The target was a DJ-1/PfpI family protein from Providencia, and the sequence used may represent a single domain of it. Its binding site was a largely hydrophobic surface formed by a helix, several strands and the adjoining loops, with charged residues around the edge.

Target sequence: MTLDSIAIILFNEFETLDVMGPVEVFGRLDNCKINFISPSGLPMTSSQGVTLETIRVDSLAINIFLIPGGQGTRPLSQDDRYIQWLMKQFEFADTVISVCTESALIAKTPLLNGLRATTNKLAYDWVTSLNKKFLWQPSARWVHDGKFYTSSGITCRY

Starting minibinder, 79 residues: NVVEEMISVMEKIIDIVVDVLKNGGGEETVEEATEKIEKLAEEFKEKNDDDDDDKILVEIVEHFKDLLLMIMKVLSKKQ

In silico complex, binder last:
């Protein structure tokens, strides 16, 4: 098996399960290297209080990006420099996994214009308002189109 | 109790996904694993669909299942 270089992009107020579920699988595989990254390389703390170290990406080839959802996506969706940074990361990736409300960050880009996508059902109206050119799938739990996977995440109100 | 059942289902899903990725992720094997995984999540949902207090746990399992299915599909294409 070829070694996959996986980058998990963290930001403050990320959703813990969106990261740690995948980490459990990746960590059990000998052919996966996990990198937690951010633009600053500073530690990032989840909404549930878990703090993880990150690094800045400099020269590593990244095959797969995973980006969690979380409340932190709301302010970042209005940060044009952050959105441009994301677009640069995705340019040469084979696959991007966008979890839950992270699709709000992708919705600020043209990357899925004309393609199918989904998002968190509780935040659906907000996220879909950010880009009307994506073919939003309201009933799907997750969608694969192009190099992007998008998913709804936890959908019940509590 | 329901939390113990949730943890057990999640552990079974992890084991199935890891086994497929280590031992052979051909299209037919991935489809069989997908069916098993979806059945595990559905059985948990059906067993716990009558209790409003357990709805969040059902949603956690559904989300976890979707995440791991996506990861299995992504990584199985690399083999």
């Amino acid at each position: 098996m070829t070694l996959d270089s996986i980058a998990i992009i963290l930001f403050n107020e990320f959703e813990t399960l969106d990261v740690m579920g995948p980490v459990e699988v990746f960590g059990r595989l000998d052919n996966c290297k996990i990198n937690f990254i951010s633009p600053s390389g500073l530690p990032m703390t989840s909404s549930q209080g878990v703090t993880l170290e990150t690094i800045r990406v400099d020269s590593l080839a990244i095959n797969i990006f995973l980006i969690p959802g979380g409340q932190g996506t709301r302010p970042l969706s209005q940060d044009d420099r952050y959105i441009q940074w994301l677009m640069k990361q995705f340019e040469f990736a084979d696959t991007v996994i966008s979890v839950c409300t992270e699709s709000a960050l992708i919705a600020k880009t043209p990357l899925l214009n004309g393609l199918r996508a989904t998002t968190n059902k509780l935040a659906y109206d907000w996220v879909t308002s950010l880009n009307k050119k994506f073919l939003w799938q309201p009933s799907a739990r997750w969608v694969h189109d192009g190099k992007f996977y998008t998913s709804s995440g936890i959908t019940c109100r509590y | 109790n329901v939390v113990e059942e949730m943890i057990s289902v999640m552990e079974k899903i992890i084991d199935i996904v890891v086994d497929v990725l280590k031992n052979g992720g051909g299209e037919e094997t991935v489809e069989e694993a997908t069916e098993k995984i979806e059945k595990l999540a559905e059985e948990f949902k059906e067993k716990n669909d009558d209790d409003d207090d357990d709805k969040i746990l059902v949603e956690i399992v559904e989300h976890f299942k979707d995440l791991l299915l996506m990861i299995m599909k992504v990584l199985s294409k690399k083999q």

All structures and effects described here were predicted by computation, and none was checked by experiment.

The binder's third helix supplied most of the starting interface. Its His63 hydrogen-bonded to target Asp18, while Leu67, Met70, Ile71 and Val74 lay against nonpolar target side chains. The first helix added contacts around target Val25, Arg28 and Leu29. Each mutant was made from the running best, initially the starting design, and compared with it.

## Mutant 1

Met70Leu + Lys78Arg came out ahead in the prediction. In the third helix, Leu70 kept methionine's contacts with target Trp142 and Tyr149 but gave up Ile97 and Ser151. Lys78 had formed a salt bridge with target Asp94; arginine bridged both Asp4 and Asp94 and rested against Ile64. Its broad guanidinium group may have suited this acidic pair, although the two replacements were not separated. Both were carried forward as the running best.

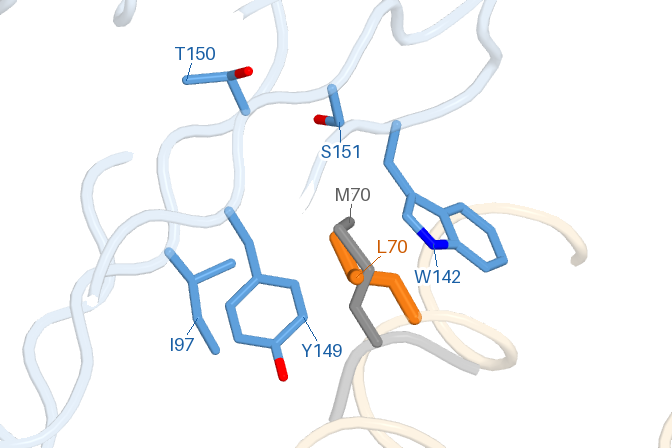
Met70Leu beside target Ile97, Trp142 and Tyr149, with the old side chain gray, the new one orange and target residues blue. Here and below, any dashes link polar atoms that lie close in one sampled model; the description keeps to bonds found in a majority of the models.

## Mutant 2

Glu38Asp + Leu70Phe left the modelled interaction essentially unchanged and was not kept. Asp38, in the second helix, preserved the salt bridge to target Arg141. Phe70 reached beyond target Trp142 and Tyr149 to Ile97, Val99, Thr150 and Ser151. There was apparently room for a ring, but the wider contact brought no net advantage.

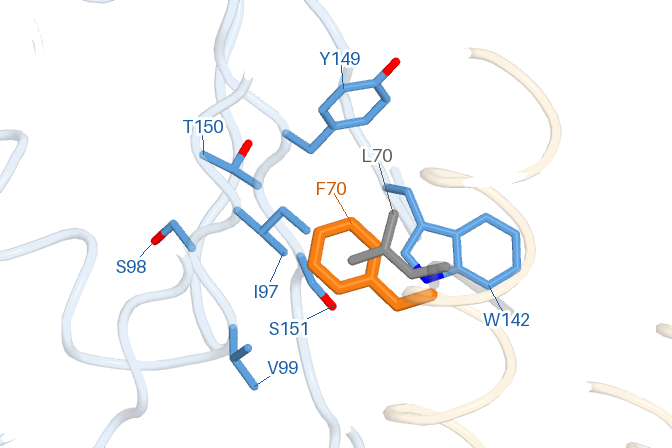
Leu70Phe among target Ile97, Val99, Trp142 and Tyr149.

## Mutant 3

With Leu70Trp + Lys77Trp, the prediction stayed level with the running best. Trp70 spread onto target Ile97 and Ile154, among others, and hydrogen-bonded to the backbone of Ser98. Trp77 lay against target His144 and Tyr149, which lysine had only grazed. The contacts did not explain why this extra aromatic surface went unrewarded.

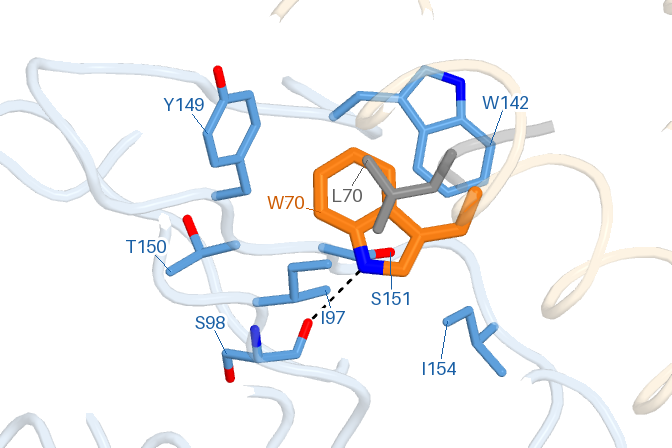
Leu70Trp with target Ser98, Trp142, Tyr149 and Ile154.

## Mutant 4

Glu59Met + Ile71Tyr was strongly disfavored by the calculation. Met59 still touched target Arg157 but could not form glutamate's salt bridge. Ile71 had sat against target Pro22, Val25 and Phe26 at the center of the interface; tyrosine left Val25 and extended toward Leu66 and Ile97. A bulky ring with a polar hydroxyl probably fitted this nonpolar region poorly, though its effect was not isolated.

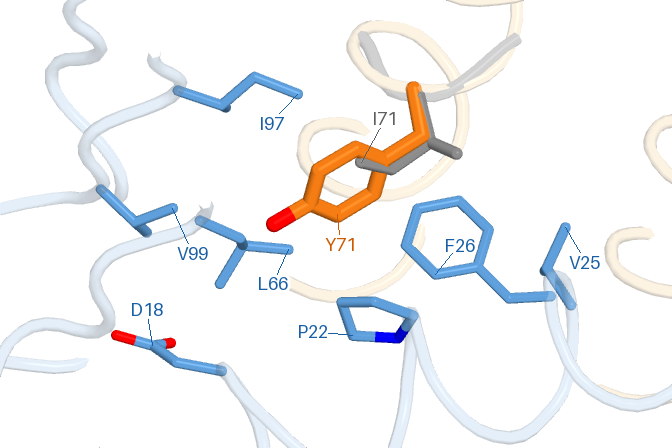
Ile71Tyr near target Pro22, Val25, Phe26, Leu66 and Ile97.

## Mutant 5

Thr29Ala + Glu42Gln + Leu70Phe was expected neither to help nor to hurt. Binder positions 29 and 42, in the second helix, made no lasting target contact before or after. Phe70 again reached target Ile97 and Val99, while binder Ile71 lost its contact with target Phe26, so packing may simply have been redistributed.

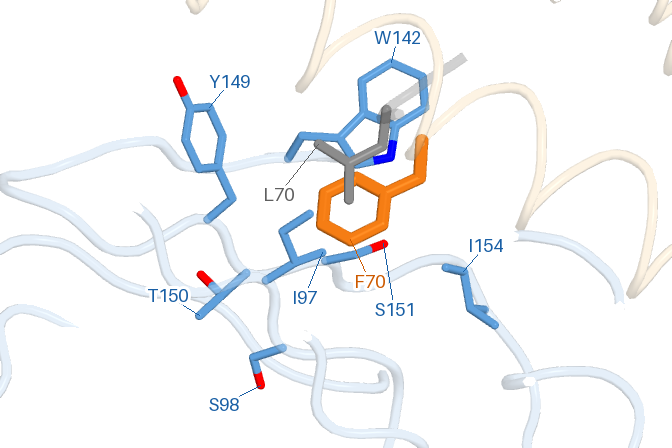
Leu70Phe alongside target Ile97, Trp142, Tyr149 and Ser151.

## Mutant 6

Phe64Met + Lys65Asp made no appreciable difference to the prediction. Asp65 turned a like-charge encounter with target Arg141 into a salt bridge. Met64, however, kept target Leu17 but lost Gly21, and binder Leu68 lost target Val25. Better charge pairing may have been offset by poorer packing.

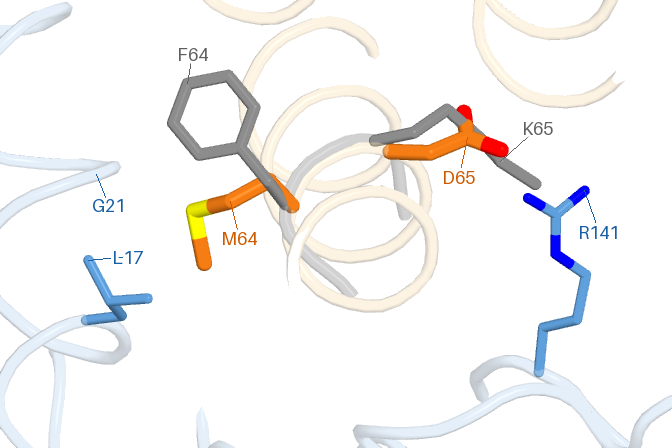
Phe64Met + Lys65Asp with target Leu17, Gly21 and Arg141.

## Mutant 7

The calculation placed Asp15Glu + Glu59Tyr + Leu68Ile about even with the running best. Glu15, in the first helix, lost aspartate's salt bridge to target Arg28, and Tyr59 exchanged the bridge to target Arg157 for contact with Ile154. Ile68 covered target Gly21 and Val25 as leucine had. Neither salt bridge appeared essential, perhaps because water competes well for charges at an interface's edge.

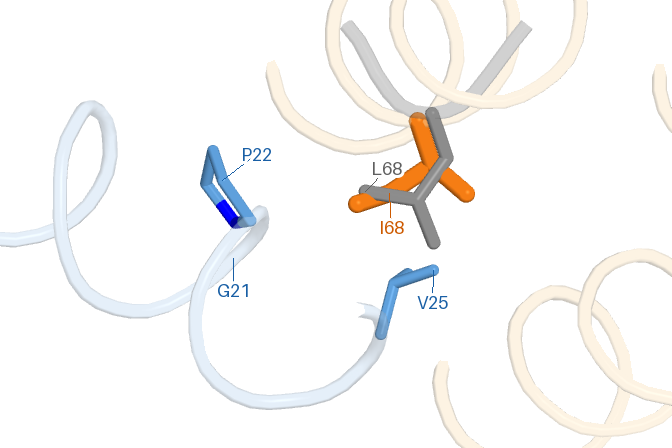
Leu68Ile opposite target Gly21, Pro22 and Val25.

## Mutant 8

For Glu62Phe + Leu70Phe, the modelled interaction was about as strong as before. Glu62 had only brushed target Ile154, and Phe62 did no more at Thr155. Phe70 added contacts with target Ile97, Thr150 and Ser151, again suggesting that a larger side chain there was tolerated but unnecessary.

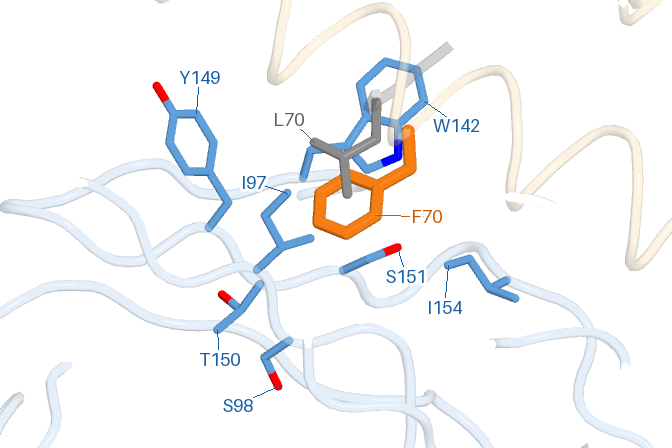
Leu70Phe next to target Ile97, Trp142, Tyr149 and Thr150.

## Mutant 9

Glu62Arg + Asp66Ser + Leu69Met came out behind in the prediction. Binder position 62 remained marginal, but Ser66 lost the salt bridge to target Arg141, and Met69 left target Trp142. Binder Glu59 also lost its bridge to target Arg157. Removing the negative charge and packing beside target Arg141 and Trp142 was a plausible cause, although no single replacement could be blamed.

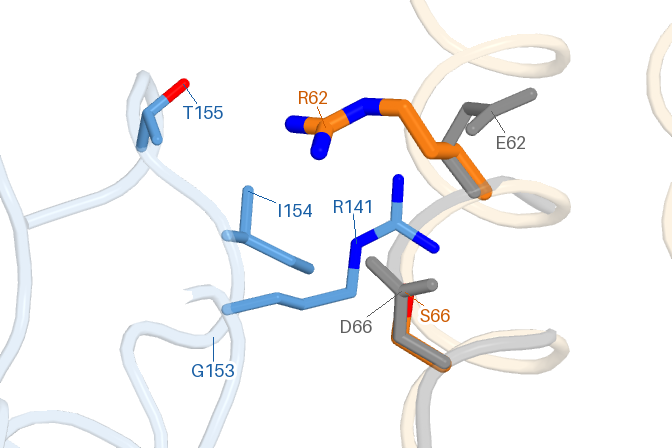
Asp66Ser + Glu62Arg with target Arg141, Gly153, Ile154 and Thr155.

## Mutant 10

Lys55Ala + Glu59Asp was neutral in the calculation. Neither residue at binder position 55 engaged the target steadily. The shorter Asp59 lost the salt bridge to target Arg157 and only skimmed Thr155, further evidence that this bridge contributed little.

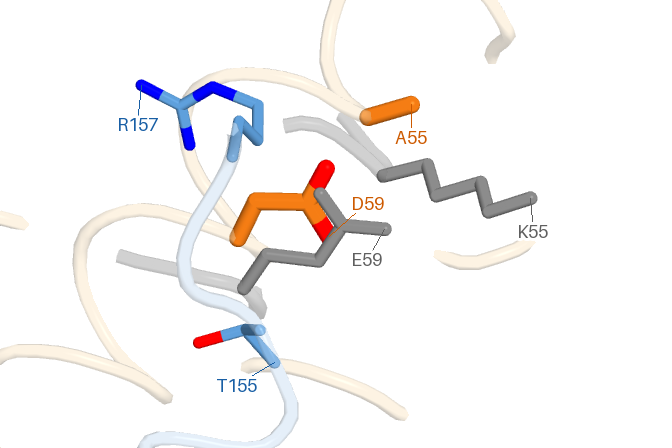
Glu59Asp + Lys55Ala shown with target Thr155 and Arg157.

## Mutant 11

The modelled interaction got weaker with Glu38Gln + Arg78Lys. Uncharged Gln38 lost the salt bridge to target Arg141. Lys78 still met target Asp94 and Ile64 but no longer bridged to Asp4. This fitted the idea that arginine's reach across both aspartates mattered, though position 38 could have shared in the loss.

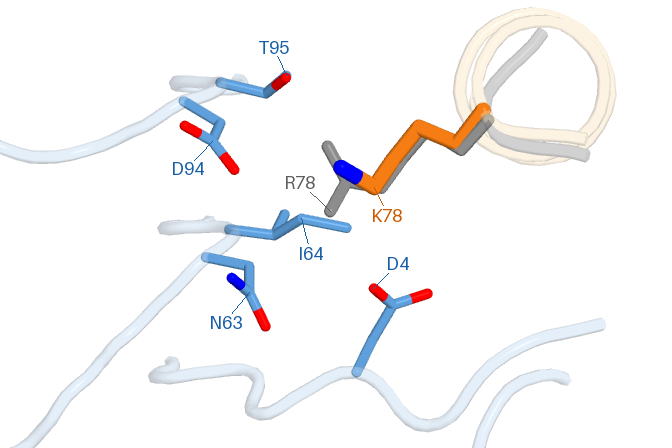
Arg78Lys beside target Asp4, Ile64 and Asp94.

## Mutant 12

Glu38Asp + Glu62Asp + Leu67Ala was expected to hurt binding. Asp38 retained the bridge to target Arg141, and Asp62 gained contact with target Thr155. Leu67 had filled the space between target Asp18, Pro22 and Val99, whereas alanine scarcely reached Val99. An underfilled spot in the middle of the interface was the likeliest explanation.

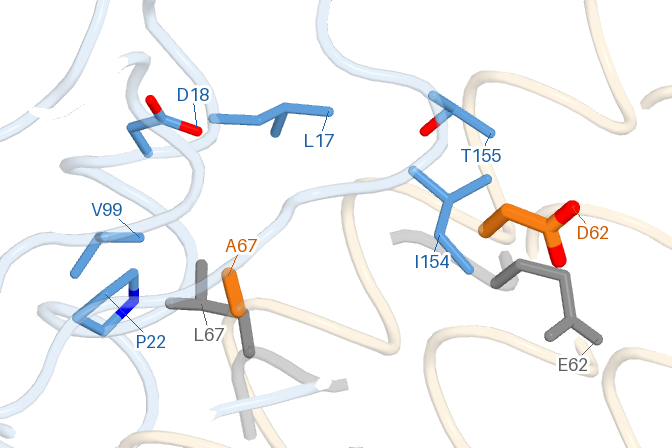
Leu67Ala + Glu62Asp with target Asp18, Pro22, Val99 and Thr155.

## Mutant 13

The calculation disfavored Glu38Trp + Arg78Asp. Trp38 made only glancing contact with target Arg141 in place of a salt bridge. Asp78 lost arginine's contacts with target Asp4, Asp94 and Ile64 and found no stable alternative. A short acidic side chain was presumably ill suited to an already acidic patch.

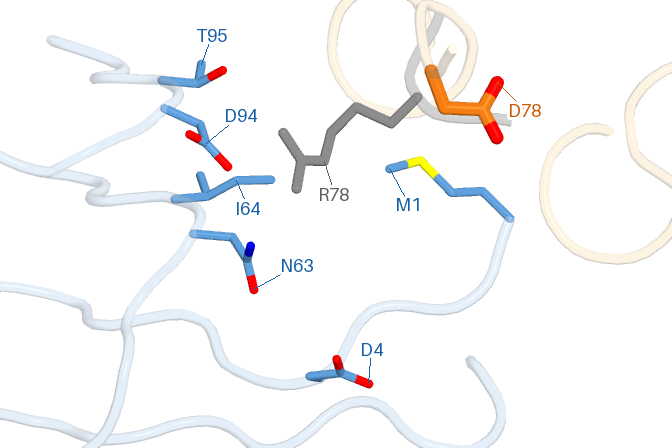
Arg78Asp shown with target Asp4, Ile64, Asp94 and Thr95.

## Mutant 14

Glu59Ala + Asp66Ser + Leu70Ile fell behind the running best in the prediction. Ile70 kept target Trp142 and Tyr149 and added Ile97, but Ala59 and Ser66 lost their bridges to target Arg157 and Arg141, respectively. Binder Leu69 also left target Trp142. Since the bridge at position 59 had seemed dispensable, suspicion fell on Asp66Ser, shared with mutant 9.

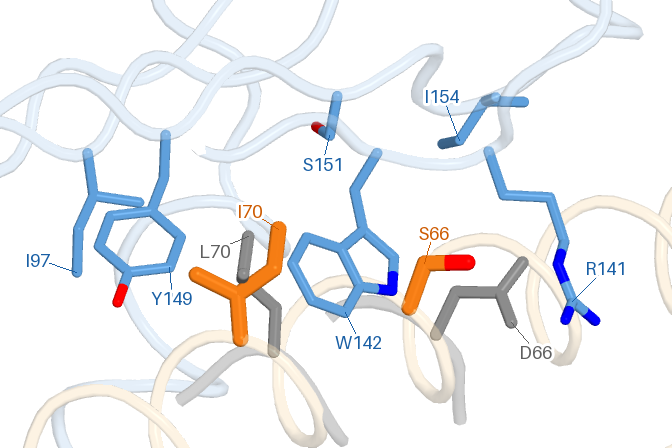
Leu70Ile + Asp66Ser near target Ile97, Arg141, Trp142 and Tyr149.

## Mutant 15

Lys22Leu + Phe64Trp + Leu67Phe made the modelled interaction much weaker. Leu22 traded a hydrogen bond to the backbone of target Arg28 for contact with Leu29. Trp64 kept target Leu17 and Gly21, and Phe67 added target Leu66. Meanwhile, binder Val18 and Leu68 lost target Val25, and binder Ile14 lost target Arg28. The larger rings may have wedged the binder away from the target helix, with the missing hydrogen bond perhaps adding to the cost.

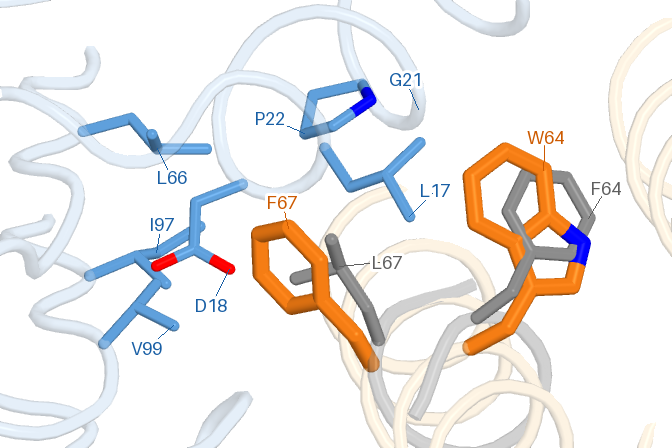
Leu67Phe + Phe64Trp among target Leu17, Gly21, Pro22, Leu66 and Val99.

## Mutant 16

Glu59Asp + Leu68Asn + Leu75Lys was disfavored in the prediction. Polar Asn68 hardly reached target Gly21 and Val25, which leucine had covered. Lys75 left target Phe26 for Leu29 and Cys32, forming a salt bridge with Asp4 and a hydrogen bond with Asn31. These new contacts apparently did not repay the loss of hydrophobic packing by the leucines.

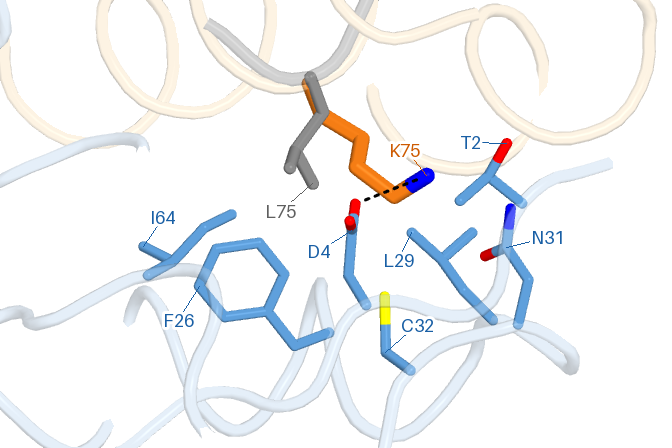
Leu75Lys with target Asp4, Phe26, Leu29, Asn31 and Cys32.

## Mutant 17

Lys22Glu + Ile71Tyr came out far behind in the calculation. Lys22 had hydrogen-bonded to the backbone of target Arg28, and Ile71 had met target Pro22, Val25 and Phe26. The mutant could not be placed reliably on the target, so its contacts were unknown. Tyr71 had now accompanied two large losses, but so had removal of Lys22, and either could have contributed.

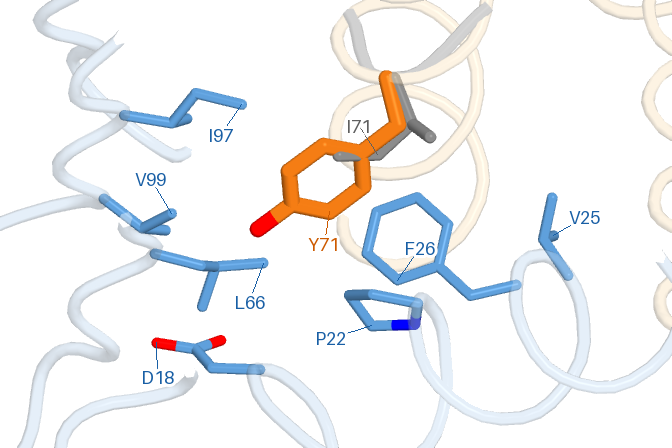
Ile71Tyr shown with target Pro22, Val25 and Phe26.

## Mutant 18

Glu38Ala + Leu75Met left the prediction about where it was. Ala38 gave up the bridge to target Arg141, while Met75 kept target Phe26 and added Ile64, consistent with a preference for nonpolar residues there. Unless methionine masked a loss, the Glu38 bridge mattered little, which pointed toward position 78 as the cause in mutants 11 and 13.

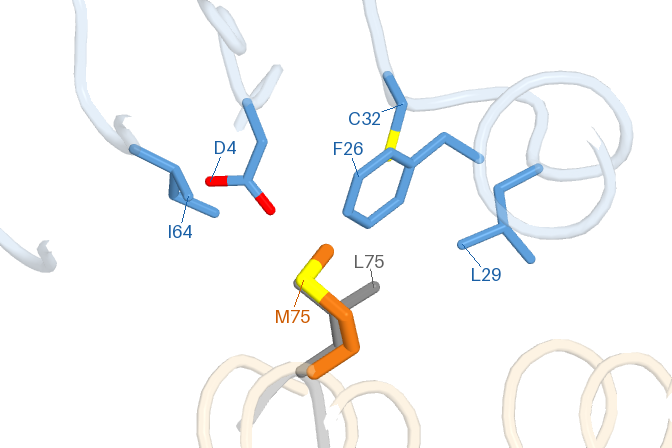
Leu75Met beside target Phe26, Leu29 and Ile64.

## Mutant 19

Glu59Asp + Lys73Asn + Ser76Ala was favored by the calculation and became the running best. Asp59 lay against target Ile154 instead of Thr155 and Arg157. Asn73 touched target Trp142 as lysine had, and binder position 76 remained without a regular partner. These contacts did not explain the gain. Glu59Asp had given no advantage in earlier combinations, so alanine's preference for helices or removal of the charge at position 73 may have helped.

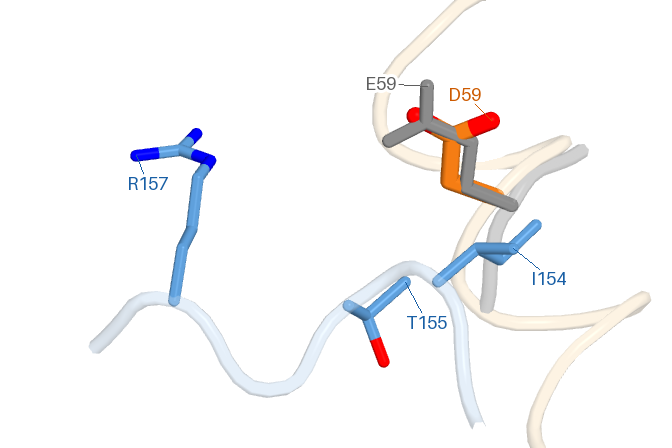
Glu59Asp with target Ile154, Thr155 and Arg157.

## The final design

Mutant 19 was the best design overall and came out ahead of the start, with a confidently predicted interface. It carried Glu59Asp + Met70Leu + Lys73Asn + Ser76Ala + Lys78Arg, all in the third helix.

Final sequence: NVVEEMISVMEKIIDIVVDVLKNGGGEETVEEATEKIEKLAEEFKEKNDDDDDDKILVDIVEHFKDLLLLIMNVLAKRQ

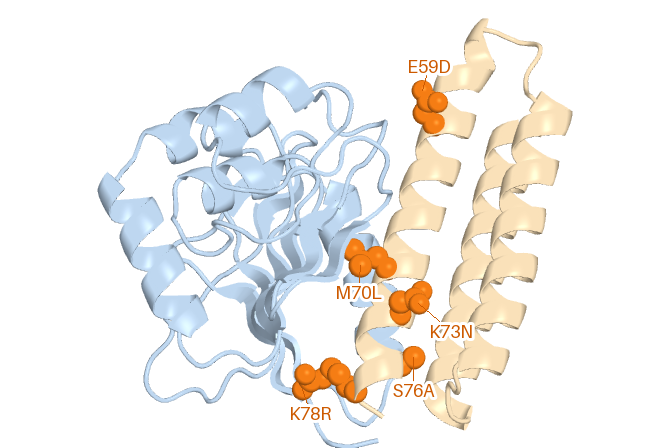
The final complex, with the target pale blue, the binder pale orange and the side chains that differ from the start as orange spheres.

## What the target wanted from a binder

The predictions favored a third helix with a face of medium-sized hydrophobic side chains. Binder Leu67, Leu68, Ile71 and Leu75 covered the target from Gly21 and Pro22 to Val25 and Phe26, with isoleucine tolerated at 68 and methionine at 75. Binder position 70, facing target Trp142 and Tyr149, was more permissive: leucine sufficed, and aromatic rings added contacts without a computed benefit. Binder His63, Val74 and the first helix's nonpolar residues also lined the interface but were never varied.

Among charged binder residues, the predictions favored Arg78 between target Asp4 and Asp94, and Asp66 beside target Arg141. Keeping binder Lys22 against the backbone of target Arg28 also looked prudent, whereas salt bridges from binder positions 15, 38 and 59 seemed expendable.

Because every mutant combined replacements, these preferences remained inferences. On that footing, the calculations argued against tyrosine at binder position 71, alanine or phenylalanine at 67, polar residues at 68 and 75 together, serine at 66 and an acid at 78. They favored a nonpolar center filled without crowding and flanked by a few well-matched charges.